The target is a cytoplasmic protein from Enterobacteriaceae, or possibly one domain of it, and the binder is a nanobody.

Target sequence: MVDNIEQQVYELVRPYAGTYLFNIKQVELTPEIDLDTDLSIDELEAEDLMNKFFEELNVERGNFRIETYFPNHPFSWHPFKKTEPVPVPDFTISMLIESAKAGKWLYD

Starting nanobody: QVQLVESGGGSVQPGESLRLSCQASGRLSDFLRVAWYRQAPGKQRELVARITRNEVIRYGDSAWGRFTISRDNTRNTVYLQMTSLNVEDTAVYYCNGVPPSSVDSGIKLEYWGRGTQVTVSS

Co-folded model of the target and the binder:
Amino acid sequence: MVDNIEQQVYELVRPYAGTYLFNIKQVELTPEIDLDTDLSIDELEAEDLMNKFFEELNVERGNFRIETYFPNHPFSWHPFKKTEPVPVPDFTISMLIESAKAGKWLYD
Amino acid sequence: QVQLVESGGGSVQPGESLRLSCQASGRLSDFLRVAWYRQAPGKQRELVARITRNEVIRYGDSAWGRFTISRDNTRNTVYLQMTSLNVEDTAVYYCNGVPPSSVDSGIKLEYWGRGTQVTVSS
């Protein structure tokens, strides 16, 4: 049962795993994989993935917002100001697995 | 702490090429991800290309087989090689990077460069 849910999450994520032009290298999926920093998934792809995750695995969306993991950063920018870093929460496969086991999104 | 500095922008004619460079004050080989984004006047910021520490590469629609992202750890630089440029490629190009996160936080920090202007005009 647990392995089945975890496997379903991997199968859902696999089509969105990053590839590069002229170089097709499969990324091994593990619970520690971050959708952004390990798979290069962008906001639009992540939103599509998460819509399928909630729908196909029957997981309650709760308070999930894609903007939590892909914050808007308006480019109000002066040449003299140093750039402030933007805090971004981790967005991992383990978070999807645990939410699927719970039947609802567990993270804010 | 961490600074990202873009260079290589300029004015070119349609069909020409440019190579953008992004350098970091820290070690780029340790970054979880480095990316190029761009923003033209009146448009939303869009992804151009991303490369992870493990060489997982993603291109945005705008790169459409014309652009190549690469990393040279010896020079501590990430490049964006742009070819077959057209007027729609006119934008400020930004380097973006995520260094290794703190073990304690569950939060990573995303750093942005100041940008470099690319102008394509006849």
């Amino acid at each position: 049962m647990v392995d089945n849910i975890e496997q379903q999450v991997y199968e859902l994520v696999r089509p969105y795993a990053g590839t590069y032009l002229f170089n097709i290298k499969q990324v091994e999926l593990t619970p520690e994989i971050d959708l952004d920093t390990d798979l290069s998934i962008d906001e639009l792809e992540a939103e599509d993935l998460m819509n399928k995750f909630f729908e196909e695995l029957n997981v309650e969306r709760g308070n999930f917002r894609i903007e939590t993991y892909f914050p808007n950063h308006p480019f109000s920018w002066h040449p003299f100001k140093k750039t402030e870093p933007v805090p971004v929460p981790d967005f991992t496969i383990s978070m999807l697995i645990e939410s699927a086991k719970a039947g609802k999104w567990l993270y804010d | 702490q961490v600074q990202l500095v873009e260079s290589g922008g300029g004015s070119v004619q349609p069909g020409e090429s440019l190579r953008l460079s992004c350098q970091a004050s820290g070690r780029l080989s340790d970054f979880l991800r480095v990316a190029w984004y761009r923003q033209a006047p009146g448009k939303q910021r869009e992804l151009v290309a991303r490369i992870t520490r493990n060489e997982v590469i993603r291109y945005g629609d705008s790169a459409w087989g014309r652009f190549t992202i690469s990393r040279d750890n010896t020079r501590n630089t990430v490049y964006l090689q742009m070819t077959s440029l057209n007027v729609e490629d006119t934008a400020v190009y930004y380097c973006n990077g995520v260094p290794p996160s703190s073990v304690d936080s569950g939060i990573k920090l995303e750093y942005w460069g100041r940008g470099t202007q690319v102008t394509v005009s006849s």

The site combines an acidic patch (D34, D36, D38, D42, E45), a nonpolar strand (V86 to P89) followed by D90, and a loop running from A17 to L21. At the start, the nanobody's CDR1 and CDR2 face the acidic patch, while CDR3 lies along the strand. Numbering is sequential along each chain, and every swap is in the nanobody. All structures and shifts in binding here come from computation, with nothing measured.

The starting design is our baseline. The first variant combines L32F, N54T, R58K and L109Q, and predicted binding is weaker. In the baseline, L32 rests against target T37, R58 forms a salt bridge with target E45, and L109 meets target P87. The variant cannot be placed reliably, and no single swap can be blamed.

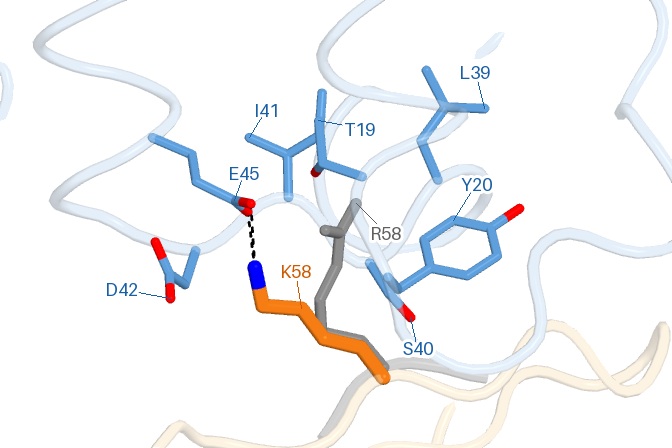
R58K beside target S40, D42 and E45, with the old side chain gray, the new one orange and target residues blue. Each close-up shows one of several predicted models, with close polar atoms joined by dashes; the text counts only contacts that most of the models share.

With F31I in CDR1, the modelled interaction gets stronger. Neither side chain keeps contact with the target, and the small shifts elsewhere, such as binder R33 settling against target T37, do not clearly explain the gain. F31I joins the baseline.

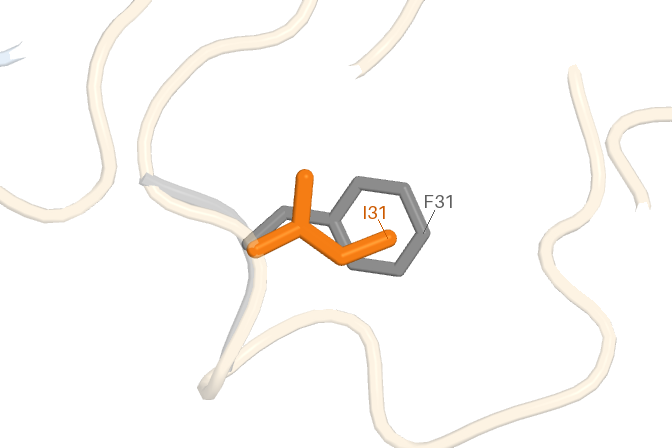
F31I, with no target residue near enough to draw.

Combining R33N, R50K, L109V and Y111F makes predicted binding much weaker. Both arginines pair with target D36 in the baseline, while L109 and Y111 lie against target prolines. The variant has no dependable placement; disturbed charge pairing is one possible cause.

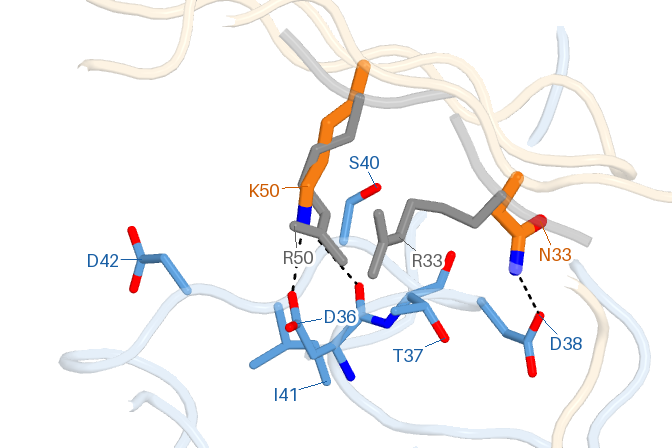
R50K and R33N near target D36, T37 and S40.

For R50Y alone, in CDR2, the modelled interaction gets much weaker. No convincing complex emerges. A neutral, rigid tyrosine cannot reproduce the salt bridge to target D36, and may also fit the space poorly.

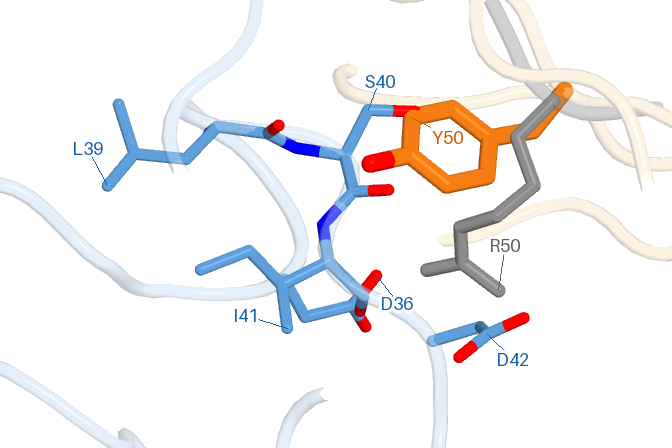
R50Y, overlaid on the earlier design's pose, near target D36, S40 and D42.

At the same position, R50L weakens predicted binding. Leucine touches target S40 but gives up the bridge to target D36. A new salt bridge from binder R58 to target D42 apparently does not compensate, which suggests that arginine suits position 50.

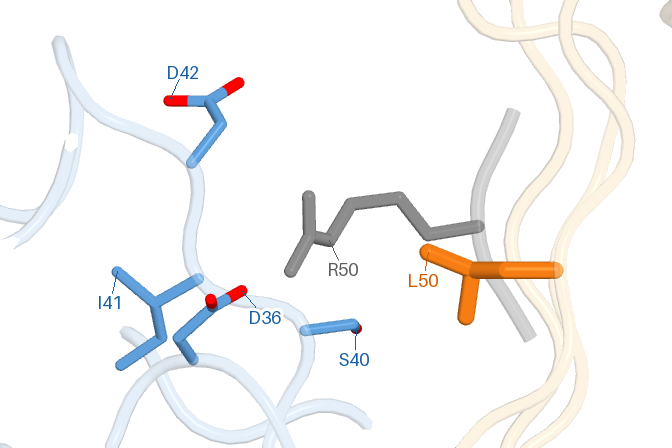
R50L with target D36, S40, I41 and D42.

With N54M in CDR2, the modelled interaction gets weaker. Asparagine only grazes target Y20, whereas methionine reaches target V27, I33 and D38. However, binder R50 loses its bridge to target D36, so the extra packing may come at the expense of something more useful.

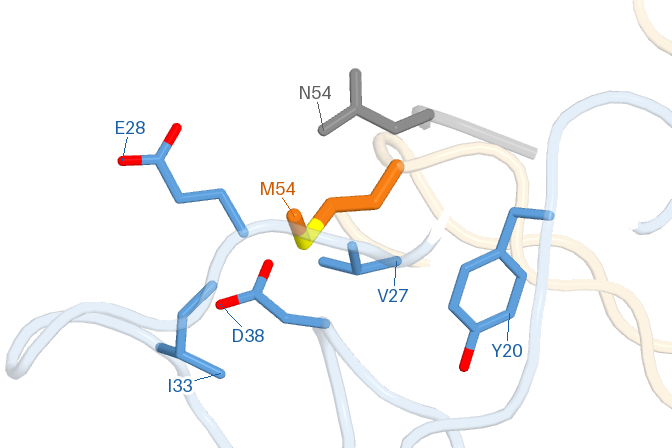
N54M among target Y20, V27, I33 and D38.

Nearby, T52Y gives weaker predicted binding. Threonine sits against target S40; tyrosine keeps that contact, reaches target T37 and hydrogen-bonds to target D36. Meanwhile, binder R50 loses its salt bridge, and binder R33 and V98 leave target T37. The large ring seems to displace its neighbors.

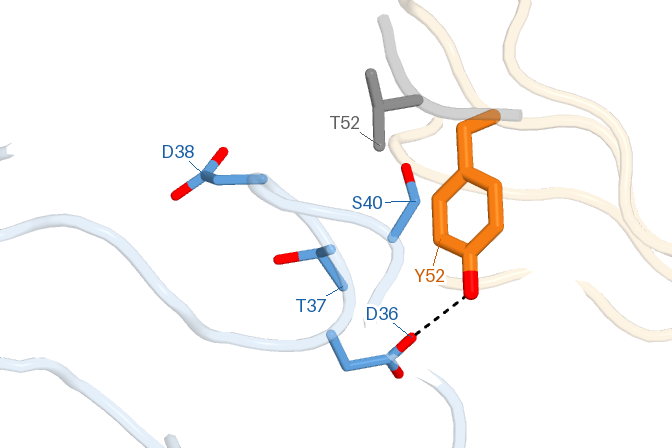
T52Y beside target D36, T37 and S40.

When the swap is T52S, the modelled interaction gets weaker. Serine makes hydrogen bonds with target D38 and S40, so the contacts offer no obvious explanation. Perhaps threonine's methyl group helps it fit against target S40 or steadies the loop.

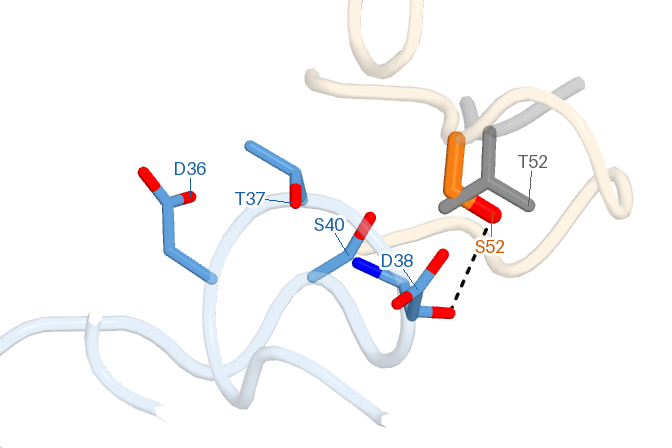
T52S beside target D38 and S40.

The CDR2 swap E55V leaves predicted binding about the same. Glutamate only brushes target L21 and valine has no lasting contact, so little appears to be lost or gained. The baseline keeps E55.

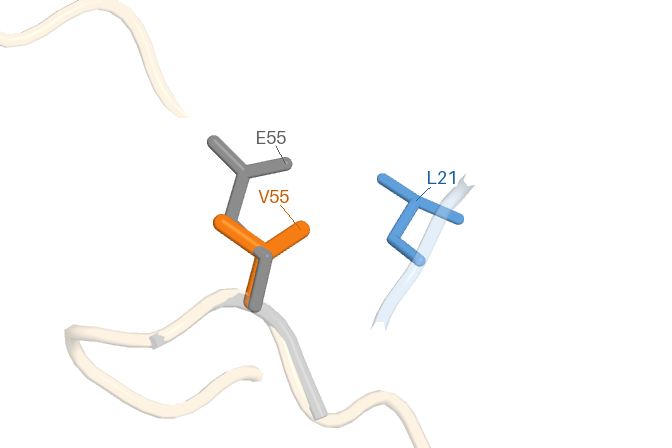
E55V near target L21.

Further along CDR2, R58L makes the modelled interaction much weaker. Arginine pairs with target E45 and hydrogen-bonds to the backbone of target Y16. A leucine side chain can do neither, which plausibly explains why the variant finds no reliable position.

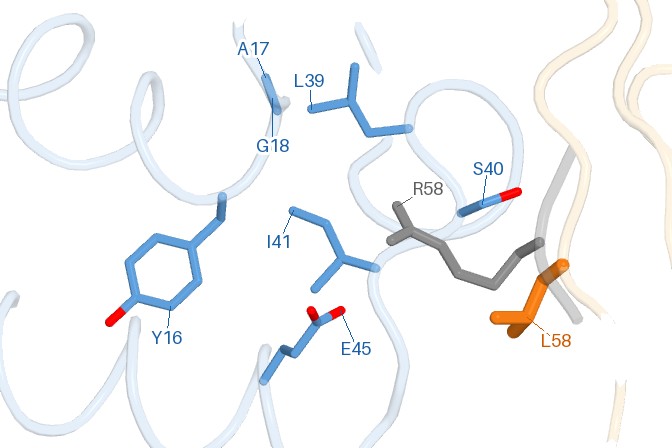
R58L with target Y16, S40 and E45.

For R33Y, R50W, I51N and R58Q together, predicted binding is much weaker. The swaps remove the arginines that pair with target D36 and E45, and the arrangement of the complex becomes uncertain. Lost charge complementarity is a likely cause, though the individual effects cannot be separated.

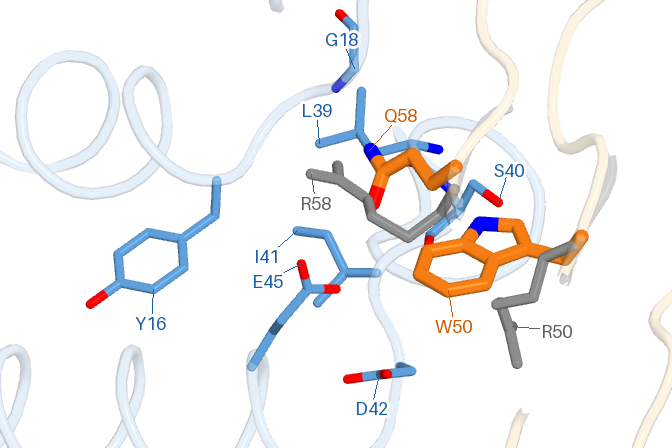
R58Q and R50W, overlaid on the earlier design's pose, near target S40, D42 and E45.

In CDR3, K108I makes the modelled interaction much weaker. Lysine bridges target D34 and D90 and hydrogen-bonds to the backbone of target P89, linking the acidic patch to the strand. Isoleucine yields no trustworthy placement, probably because it lacks that charged tip.

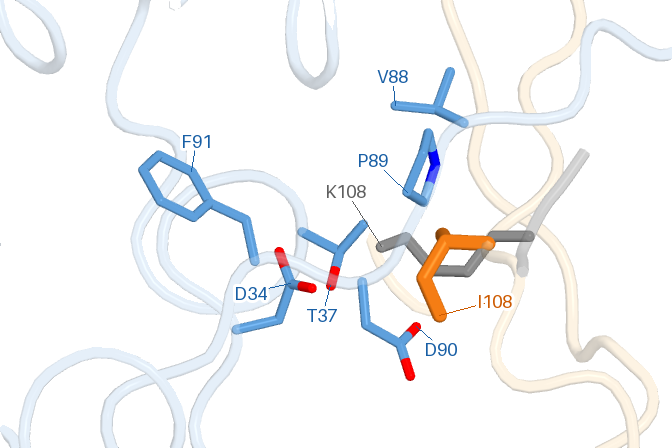
K108I among target D34, V88, P89 and D90.

With N54G, I57V, D104R and E110M combined, predicted binding is stronger. M110 retains glutamate's backbone bond to target V86 and extends its packing from target V88 to P71 and V86, a nonpolar surface suited to methionine. Binder V57 and E55 gain backbone bonds to target T19 and L21, respectively. G54 still just skims target Y20, and R104 has no stable partner. No swap can be credited alone, and all four enter the baseline.

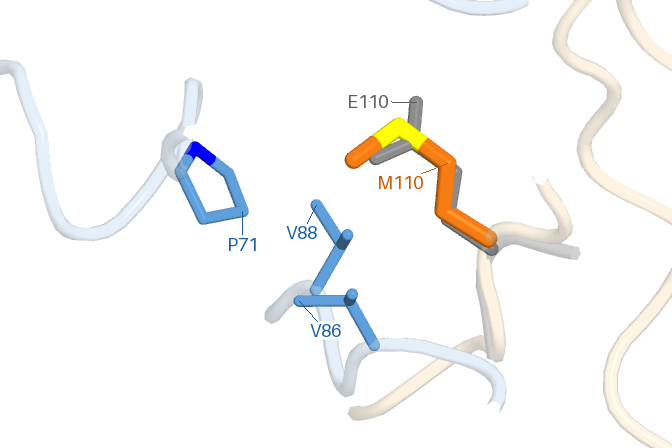
E110M with target P71, V86 and V88.

On this baseline, R58Q leaves the modelled interaction essentially unchanged. Glutamine replaces the salt bridge to target E45 with a hydrogen bond and still bonds to the backbone of target Y16. Set beside R58L, this suggests that hydrogen bonding matters more here than charge, although the baselines differ. R58 stays.

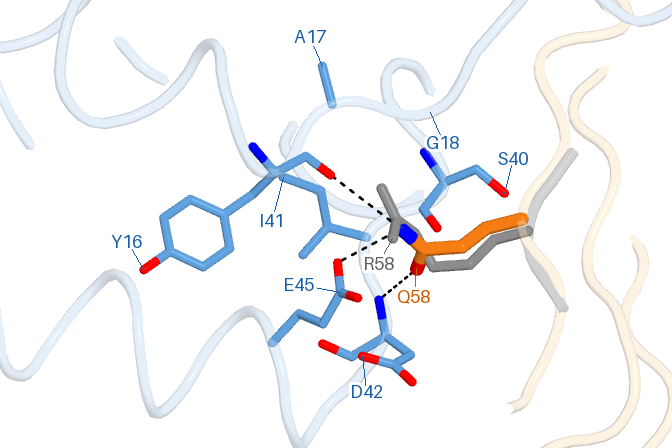
R58Q near target Y16, S40, D42 and E45.

Adding a methyl group through G54A weakens predicted binding. Both residues have only marginal contact with target Y20, but binder R58 loses its hydrogen bond to the backbone of target S40. Glycine may allow a loop shape that larger residues resist.

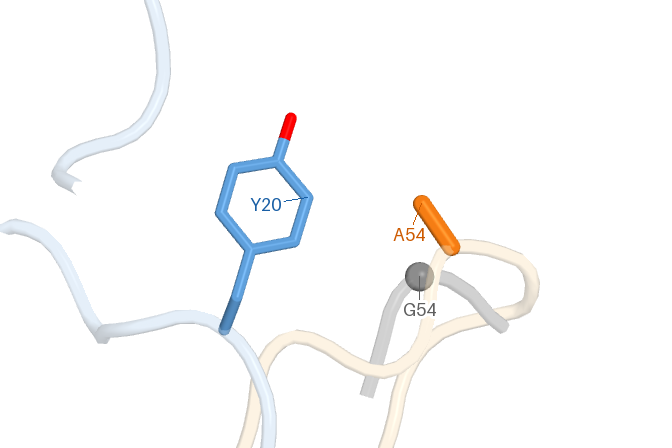
G54A near target Y20.

With E55L, the modelled interaction gets stronger. The backbone bond to target L21 persists, and binder R50 gains a hydrogen bond to the backbone of target I41. Shedding a negative charge near an acidic site might help, but E55V did so on an earlier baseline without benefit, so the reason remains unclear. E55L is carried forward.

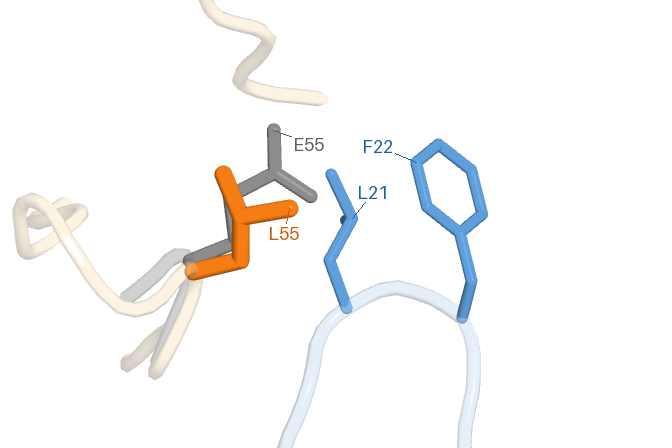
E55L beside target L21 and F22.

A variant carrying G54F, V57K, I107M and L109R has much weaker predicted binding. F54 reaches target V27, I33 and D38, M107 adds target V88, and position 109 shifts from target P87 to P85. However, K57 loses valine's hold on target T19 and L21, while binder L32 and Y37 part from target T37 and D42. These losses may outweigh the new contacts, and the baseline stands.

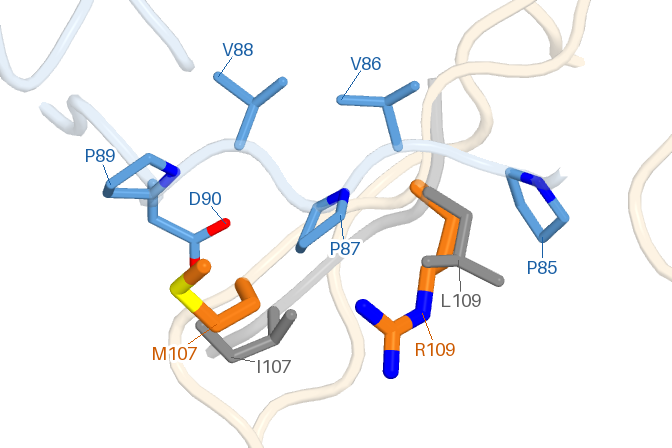
I107M and L109R along target P85 to D90.

The best design overall carries F31I, N54G, E55L, I57V, D104R and E110M. Its predicted binding is much stronger than the starting design's, and its interface is modelled with confidence.

Final nanobody: QVQLVESGGGSVQPGESLRLSCQASGRLSDILRVAWYRQAPGKQRELVARITRGLVVRYGDSAWGRFTISRDNTRNTVYLQMTSLNVEDTAVYYCNGVPPSSVRSGIKLMYWGRGTQVTVSS

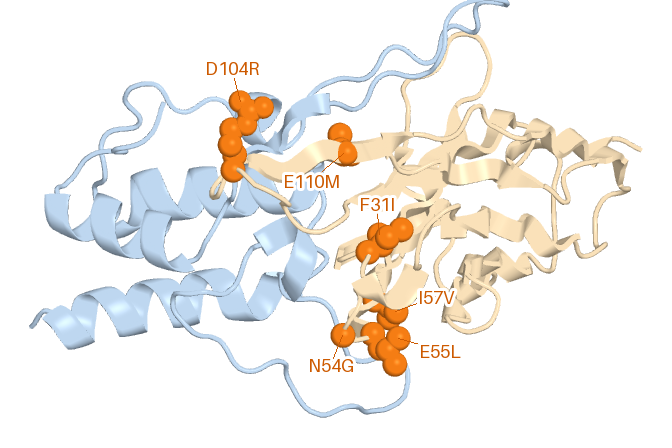
The whole final complex, with the target pale blue, the binder pale orange and side chains that differ from the start as orange spheres.

For this target, the predictions favor positive side chains placed directly against the acidic residues: binder R50 at target D36 and D42, and binder K108 between target D34 and D90. Binder R33 also pairs with target D36, though it is never changed alone. Binder position 58 calls for a long hydrogen-bonding side chain, with arginine and glutamine doing about equally well.

Around these anchors, the favored design pairs its backbone with the target loop through L55 and V57, and covers the target strand with nonpolar I107, L109 and M110, although the evidence for these CDR3 side chains comes only from combined swaps. The predictions also prefer isoleucine at binder position 31, threonine at 52, glycine at 54 and leucine at 55. They argue against hydrophobic replacements at 50, 58 and 108, and against extra bulk at 52 or 54, where new contacts come with the loss of existing ones.